The starting design was a nanobody set against an archaeal DNA-binding protein, on a largely helical patch and the loop next to it.

Target sequence: MDYKDLATKWFNKANNDLIAGKYILTMPDPPADIICFHSQQSVEKYLKGFLAFHKLEIPRTHELEELISRCEEIDSEFSELHEISSELSSYAVDVRYPMEGNYDVTIEEARRAIDIAGKIKIFVLNKLKLS

Starting nanobody: QVQLQESGGGLVQPGGSLRLSCAASGRTGSNNAMSWFRQAPGKEREFVAVAIWFIGSIFYADSVQGRFTVSRDDAKNTVYLQMNSLKPEDTAVYYCAIVEFDVDDDMIRYWGQGTQVTVSA

Numbering is sequential along each chain and follows no antibody scheme. All structures and binding effects described here were computed, and none was measured.

All three binding loops met the target's Tyr23. In CDR1, Ala33 lay against it, while Asn31 hydrogen-bonded to it through a backbone contact and also to target Asn16. In CDR2, Val50, Ile52, Phe54, Ile55 and Phe59 covered a mostly nonpolar surface including target Ile19, Ala20, Ile24, Met27 and Ile34. Framework Phe47 rested on target Met27 and Pro28. In CDR3, Val99 and Phe101 lay against Tyr23, and Asp105 formed a salt bridge with target Lys22.

## Candidate 1: positions 32 and 54

With threonine in place of Asn32 (CDR1) and isoleucine in place of Phe54 (CDR2), the modelled interaction was about as strong as before. Position 32 remained on the fringe. Ile54 kept target Asn16 and Ile19 but no longer reached Ala20 or Tyr23, and binder Asn31 lost its backbone hydrogen bond. Those contacts seemed dispensable here. The starting design remained the running best.

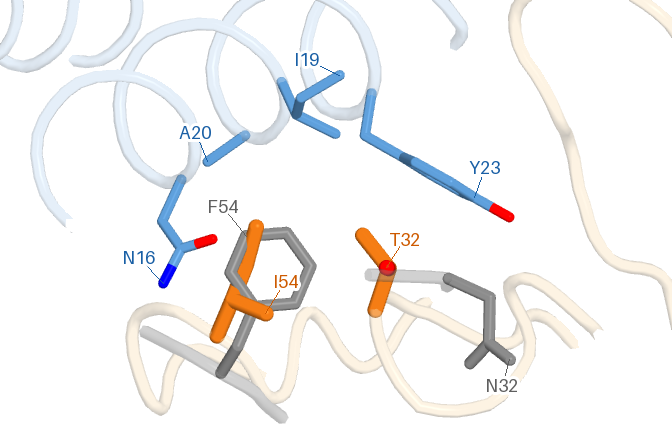
Isoleucine in place of Phe54 and threonine in place of Asn32 near target Asn16, Ile19, Ala20 and Tyr23, with old side chains gray, new ones orange and target residues blue. Each close-up shows one of several predicted models, with close polar atoms joined by dashes; the text follows the consensus of the predictions, so the two can differ.

## Candidate 2: positions 31, 32, 50 and 52

Aspartate in place of Asn31, glycine in place of Asn32, alanine in place of Val50 and methionine in place of Ile52 made the modelled interaction far weaker. Asp31 held neither of asparagine's hydrogen bonds, and Gly32 made no lasting contact. Ala50 met target Tyr23 instead of Met27, while Met52 kept isoleucine's partners. Binder Phe59 also left target Pro31 and Ile34. New polar contacts elsewhere, including a salt bridge to target Lys121, apparently did not compensate.

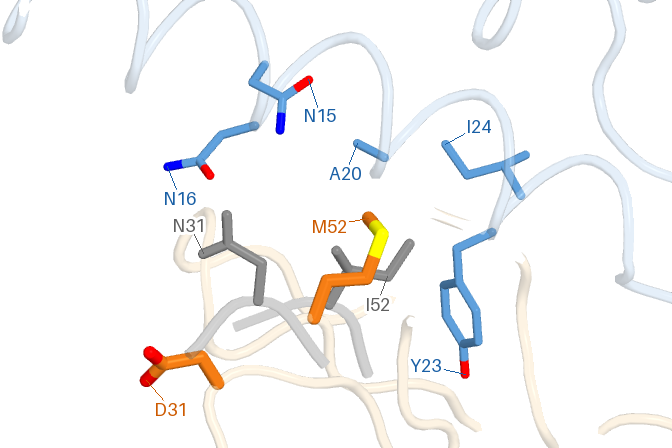
Methionine in place of Ile52 and aspartate in place of Asn31, with target Asn16, Ala20, Tyr23 and Ile24.

## Candidate 3: positions 54 and 101

The modelled interaction weakened with tryptophan in place of Phe54 and leucine in place of Phe101. Trp54 kept the old packing and added a hydrogen bond to the backbone of target Asn16. Leu101, however, touched only target Ile19, giving up Lys22 and Tyr23. The missing ring at 101 was a plausible cause, though it was not tested alone.

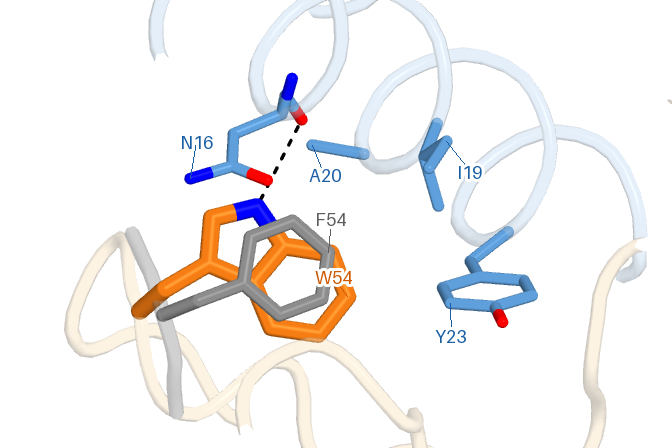
Tryptophan in place of Phe54, with target Asn16, Ile19, Ala20 and Tyr23.

## Candidate 4: positions 33 and 99

Proline in place of Ala33 and threonine in place of Val99 left the modelled interaction essentially unchanged. Both still lay against target Tyr23, and Thr99, which resembles valine in shape, kept the backbone hydrogen bond to it. Binder Asn31 and Phe54 lost contact with Tyr23, and Phe59 with target Pro31, at little apparent cost. Neither substitution was kept.

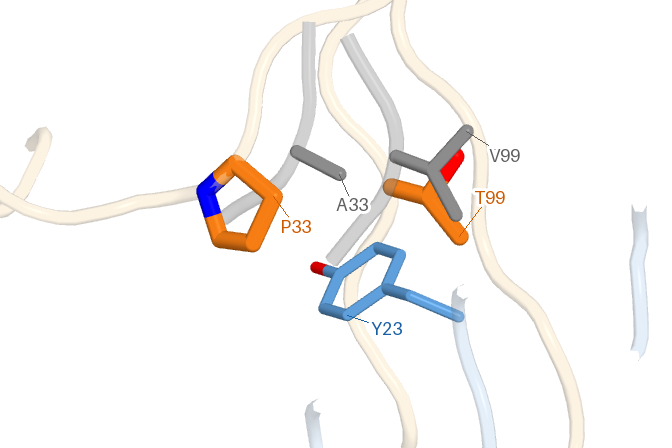
Threonine in place of Val99 and proline in place of Ala33, beside target Tyr23.

## Candidate 5: positions 99 and 101

Threonine in place of Val99, this time with tyrosine in place of Phe101, strengthened the modelled interaction. Thr99 again preserved valine's contacts. Tyr101 kept a ring against target Lys22 and Tyr23 but left Ile19, so the contacts alone did not explain the gain. Candidate 4 pointed toward the tyrosine, although its proline clouded the comparison. Both substitutions entered the running best.

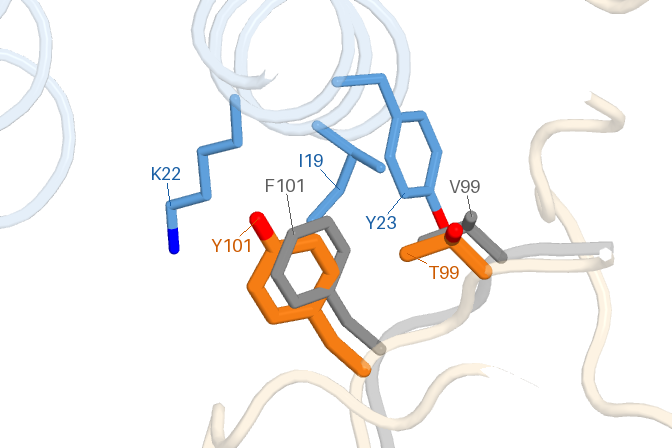
Tyrosine in place of Phe101 and threonine in place of Val99, with target Ile19, Lys22 and Tyr23.

## Candidate 6: positions 32 and 107

With isoleucine in place of Asn32 and serine in place of Met107 (CDR3), the modelled interaction became far weaker. No reliable binding geometry emerged. The old residues had only grazed target Tyr23 and Thr26, respectively, so their contacts offered little explanation. One or both may have helped shape the loops.

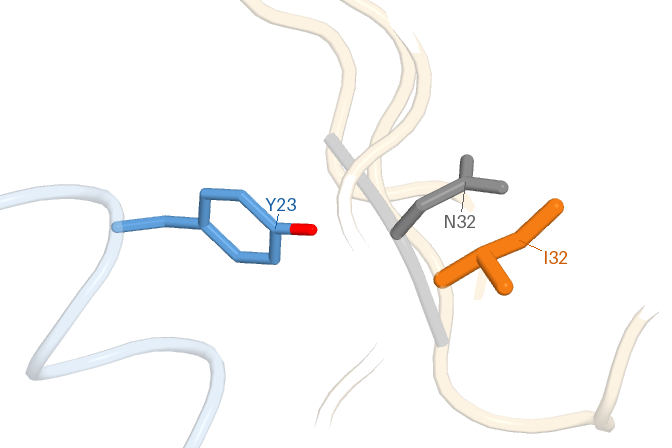
Isoleucine in place of Asn32, near target Tyr23.

## Candidate 7: positions 33 and 105

The modelled interaction grew stronger with isoleucine in place of Ala33 and leucine in place of Asp105. Ile33 offered target Tyr23 a larger nonpolar surface. Asp105 had by now only brushed target Lys22, whereas Leu105 lay against both Lys22 and Leu18. Lysine has a long hydrocarbon stem, which may explain why leucine suited it.

Binder Tyr101 also regained target Ile19 and hydrogen-bonded to the backbone of Tyr23. Binder Val50 shifted from Met27 to Tyr23, Ile52 left Ala20, and Asn31 lost its backbone bond. Both substitutions were carried forward.

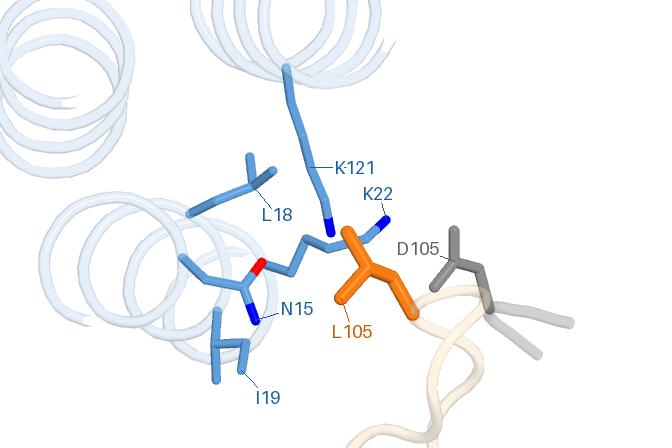
Leucine in place of Asp105, with target Leu18, Ile19, Lys22 and Lys121.

## Candidate 8: positions 55 and 99

Leucine in place of Ile55 and serine in place of Thr99 weakened the modelled interaction sharply. Ile55 had touched target Ala20 and His38, but Leu55 reached only Ala20. Ser99 stayed on target Tyr23, while binder Ile52 lost it. Both substitutions removed a branch at the beta carbon, next to the backbone, which may have loosened the fit.

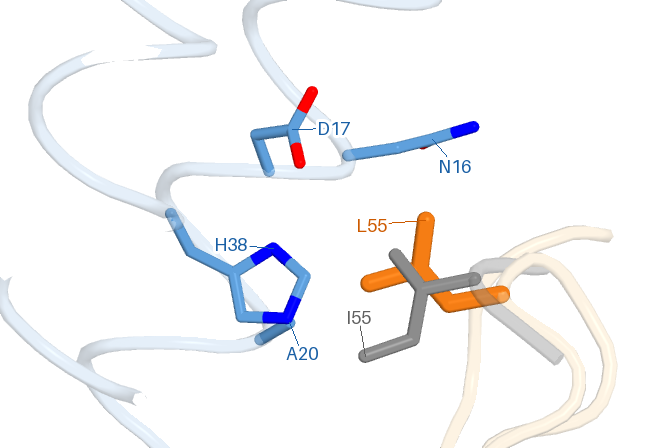
Leucine in place of Ile55, with target Asp17, Ala20 and His38.

## Candidate 9: positions 50 and 99

Tyrosine in place of Val50 and tyrosine in place of Thr99 gave a far weaker modelled interaction. The nanobody could not be placed with confidence. Both of the smaller residues had sat against target Tyr23, so the added rings probably crowded that space.

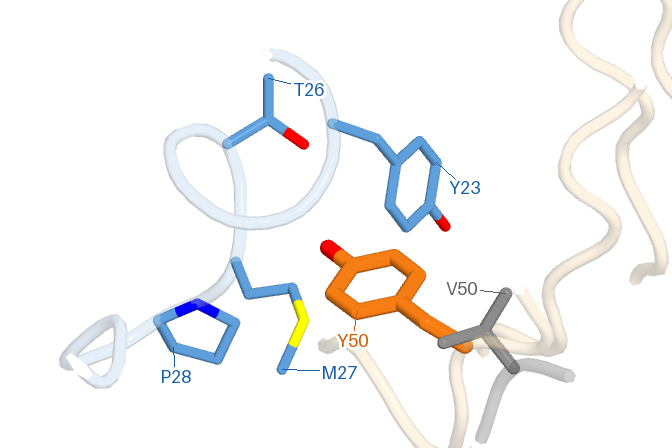
Tyrosine in place of Val50, laid onto the earlier design's pose, with target Tyr23, Thr26, Met27 and Pro28.

## Candidate 10: positions 33, 35, 54 and 59

With phenylalanine in place of Ile33 and tyrosine in place of each of Ser35, Phe54 and Phe59, the modelled interaction was much weaker. The docking arrangement was again uncertain. Ile33 had packed against target Tyr23 and Ser35 had hydrogen-bonded to it, so rings there may have been too bulky. The substitutions at 54 and 59 added hydroxyls near largely nonpolar surfaces, another possible cost.

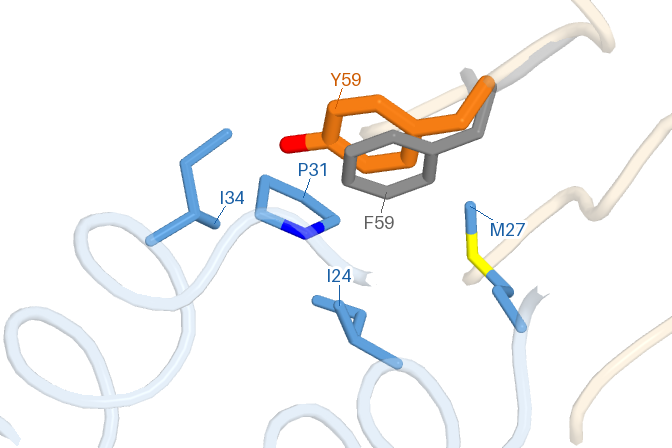
Tyrosine in place of Phe59, laid onto the earlier design's pose, with target Ile24, Met27, Pro31 and Ile34.

## Candidate 11: positions 55, 57, 106 and 108

Valine in place of Ile55, leucine in place of Ser57, asparagine in place of Asp106 and threonine in place of Ile108 made the modelled interaction stronger. Val55 retained the beta branch, kept target Ala20 and His38, and added Asp17. Leu57 reached His38, where serine had made no stable contact. Positions 106 and 108 stayed clear of the target. The wider CDR2 packing was a likely contributor, though no substitution was isolated. All four joined the running best.

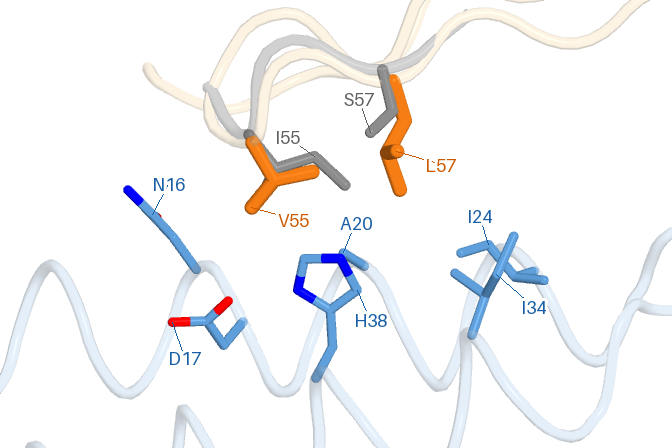
Valine in place of Ile55 and leucine in place of Ser57, with target Asp17, Ala20 and His38.

## Candidate 12: positions 33 and 105

Leucine in place of Ile33 and phenylalanine in place of Leu105 weakened the modelled interaction. Phe105 added target Ile19 and Lys121 to leucine's partners, and Leu33 still met Tyr23. However, binder Asn31 lost its hydrogen bond to target Asn16, and binder Ile52 moved from Tyr23 to Ala20. These shifts may have outweighed the broader contact at 105.

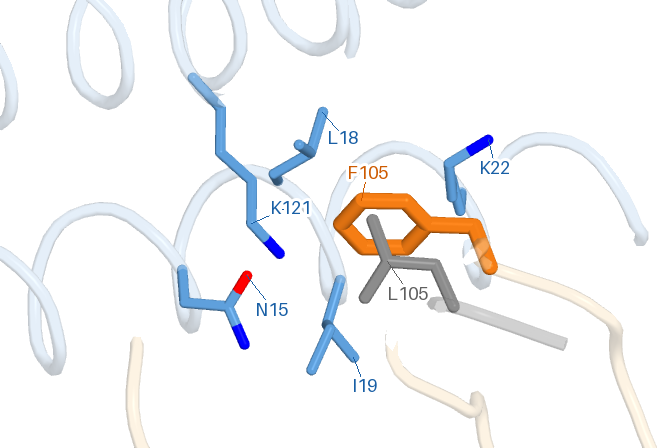
Phenylalanine in place of Leu105, with target Leu18, Ile19, Lys22 and Lys121.

## Candidate 13: positions 33 and 109

The modelled interaction was also weaker when leucine in place of Ile33 came with histidine in place of Arg109 (CDR3). His109 lost arginine's light touch on target Tyr23 and Thr26, and binder Tyr101 left Lys22. Binder Asn31 and Ile52 suffered the same losses as in candidate 12. This recurrence suggested that Leu33 disturbed its neighbours while keeping its own contact with Tyr23.

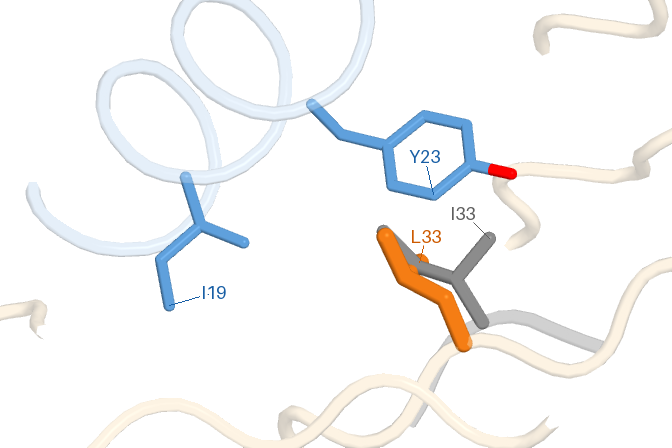
Leucine in place of Ile33, with target Ile19 and Tyr23.

## Candidate 14: positions 35, 52, 59 and 105

Asparagine in place of Ser35, leucine in place of Ile52, lysine in place of Phe59 and phenylalanine in place of Leu105 left the modelled interaction far weaker. Asn35 hydrogen-bonded to target Tyr23, Phe105 again spread more widely, and Leu52 traded Ile24 for Ala20. Lys59 kept only target Met27, abandoning Ile24, Pro31 and Ile34, and binder Leu57 moved from His38 to Ile24. Replacing a ring with a charged chain on this nonpolar patch was a likely cost.

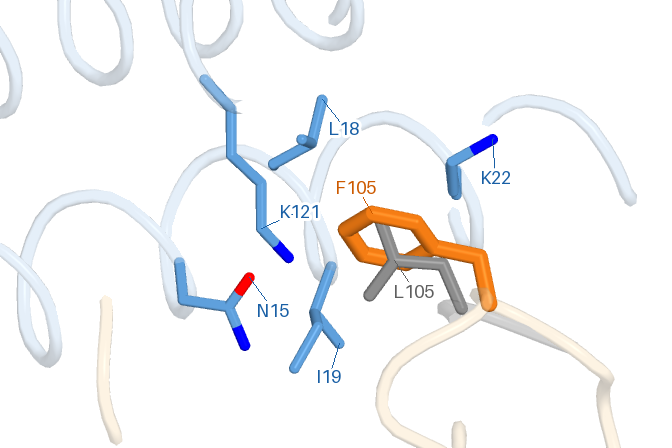
Phenylalanine in place of Leu105, beside target Leu18, Ile19, Lys22 and Lys121.

## Candidate 15: positions 31 and 57

With glycine in place of Asn31 and histidine in place of Leu57, the modelled interaction became weaker. His57 packed against target Ile34 and His38 and hydrogen-bonded to the latter. Gly31, having no side chain, lost the hydrogen bond to target Asn16 and merely skimmed Ile19. That loss may have mattered more, as it also accompanied the predicted weakening of candidates 2, 12 and 13.

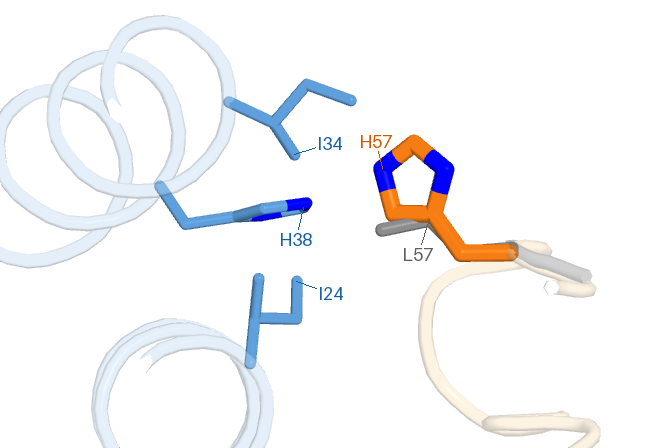
Histidine in place of Leu57, with target Ile24, Ile34 and His38.

## What the target wanted

Candidate 11 was the overall best, with a confidently modelled interface and far stronger predicted binding than the start. It carried Ile33, Val55, Leu57, Thr99, Tyr101, Leu105, Asn106 and Thr108.

Final nanobody: QVQLQESGGGLVQPGGSLRLSCAASGRTGSNNIMSWFRQAPGKEREFVAVAIWFVGLIFYADSVQGRFTVSRDDAKNTVYLQMNSLKPEDTAVYYCAITEYDVDLNMTRYWGQGTQVTVSA

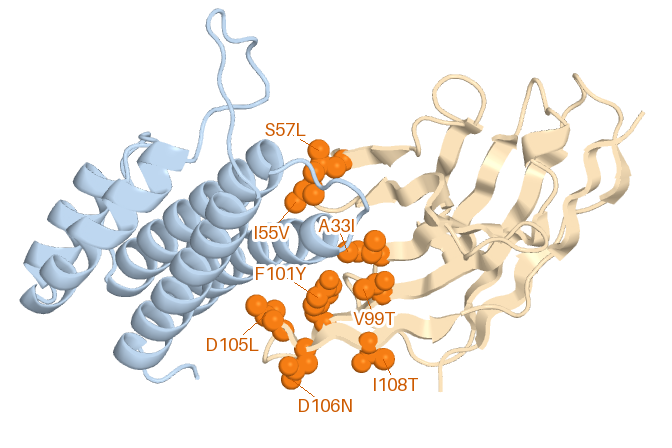
The whole final complex, with the target pale blue, the binder pale orange and side chains that differ from the start as orange spheres.

The predictions favored enclosing target Tyr23 with compact, beta-branched side chains, namely binder Ile33, Val50, Ile52 and Thr99, together with a ring at 101, best as tyrosine. They favored keeping binder Phe47 and Phe59 over the nonpolar patch around target Met27, and Asn31 bonded to target Asn16. At the edges, they favored binder Val55 and Leu57 against target His38, and Leu105 against target Leu18 and Lys22. Position 54 accepted phenylalanine or isoleucine beside target Ile19.

The predictions disfavored designs with rings at 33, 35, 50 or 99, leucine at 33, 52, 55 or 101, serine at 99 or lysine at 59. Substitutions always came in groups, so these preferences remained inferences. An extra hydrogen bond or a broader contact did not ensure stronger predicted binding when established contacts were lost with it.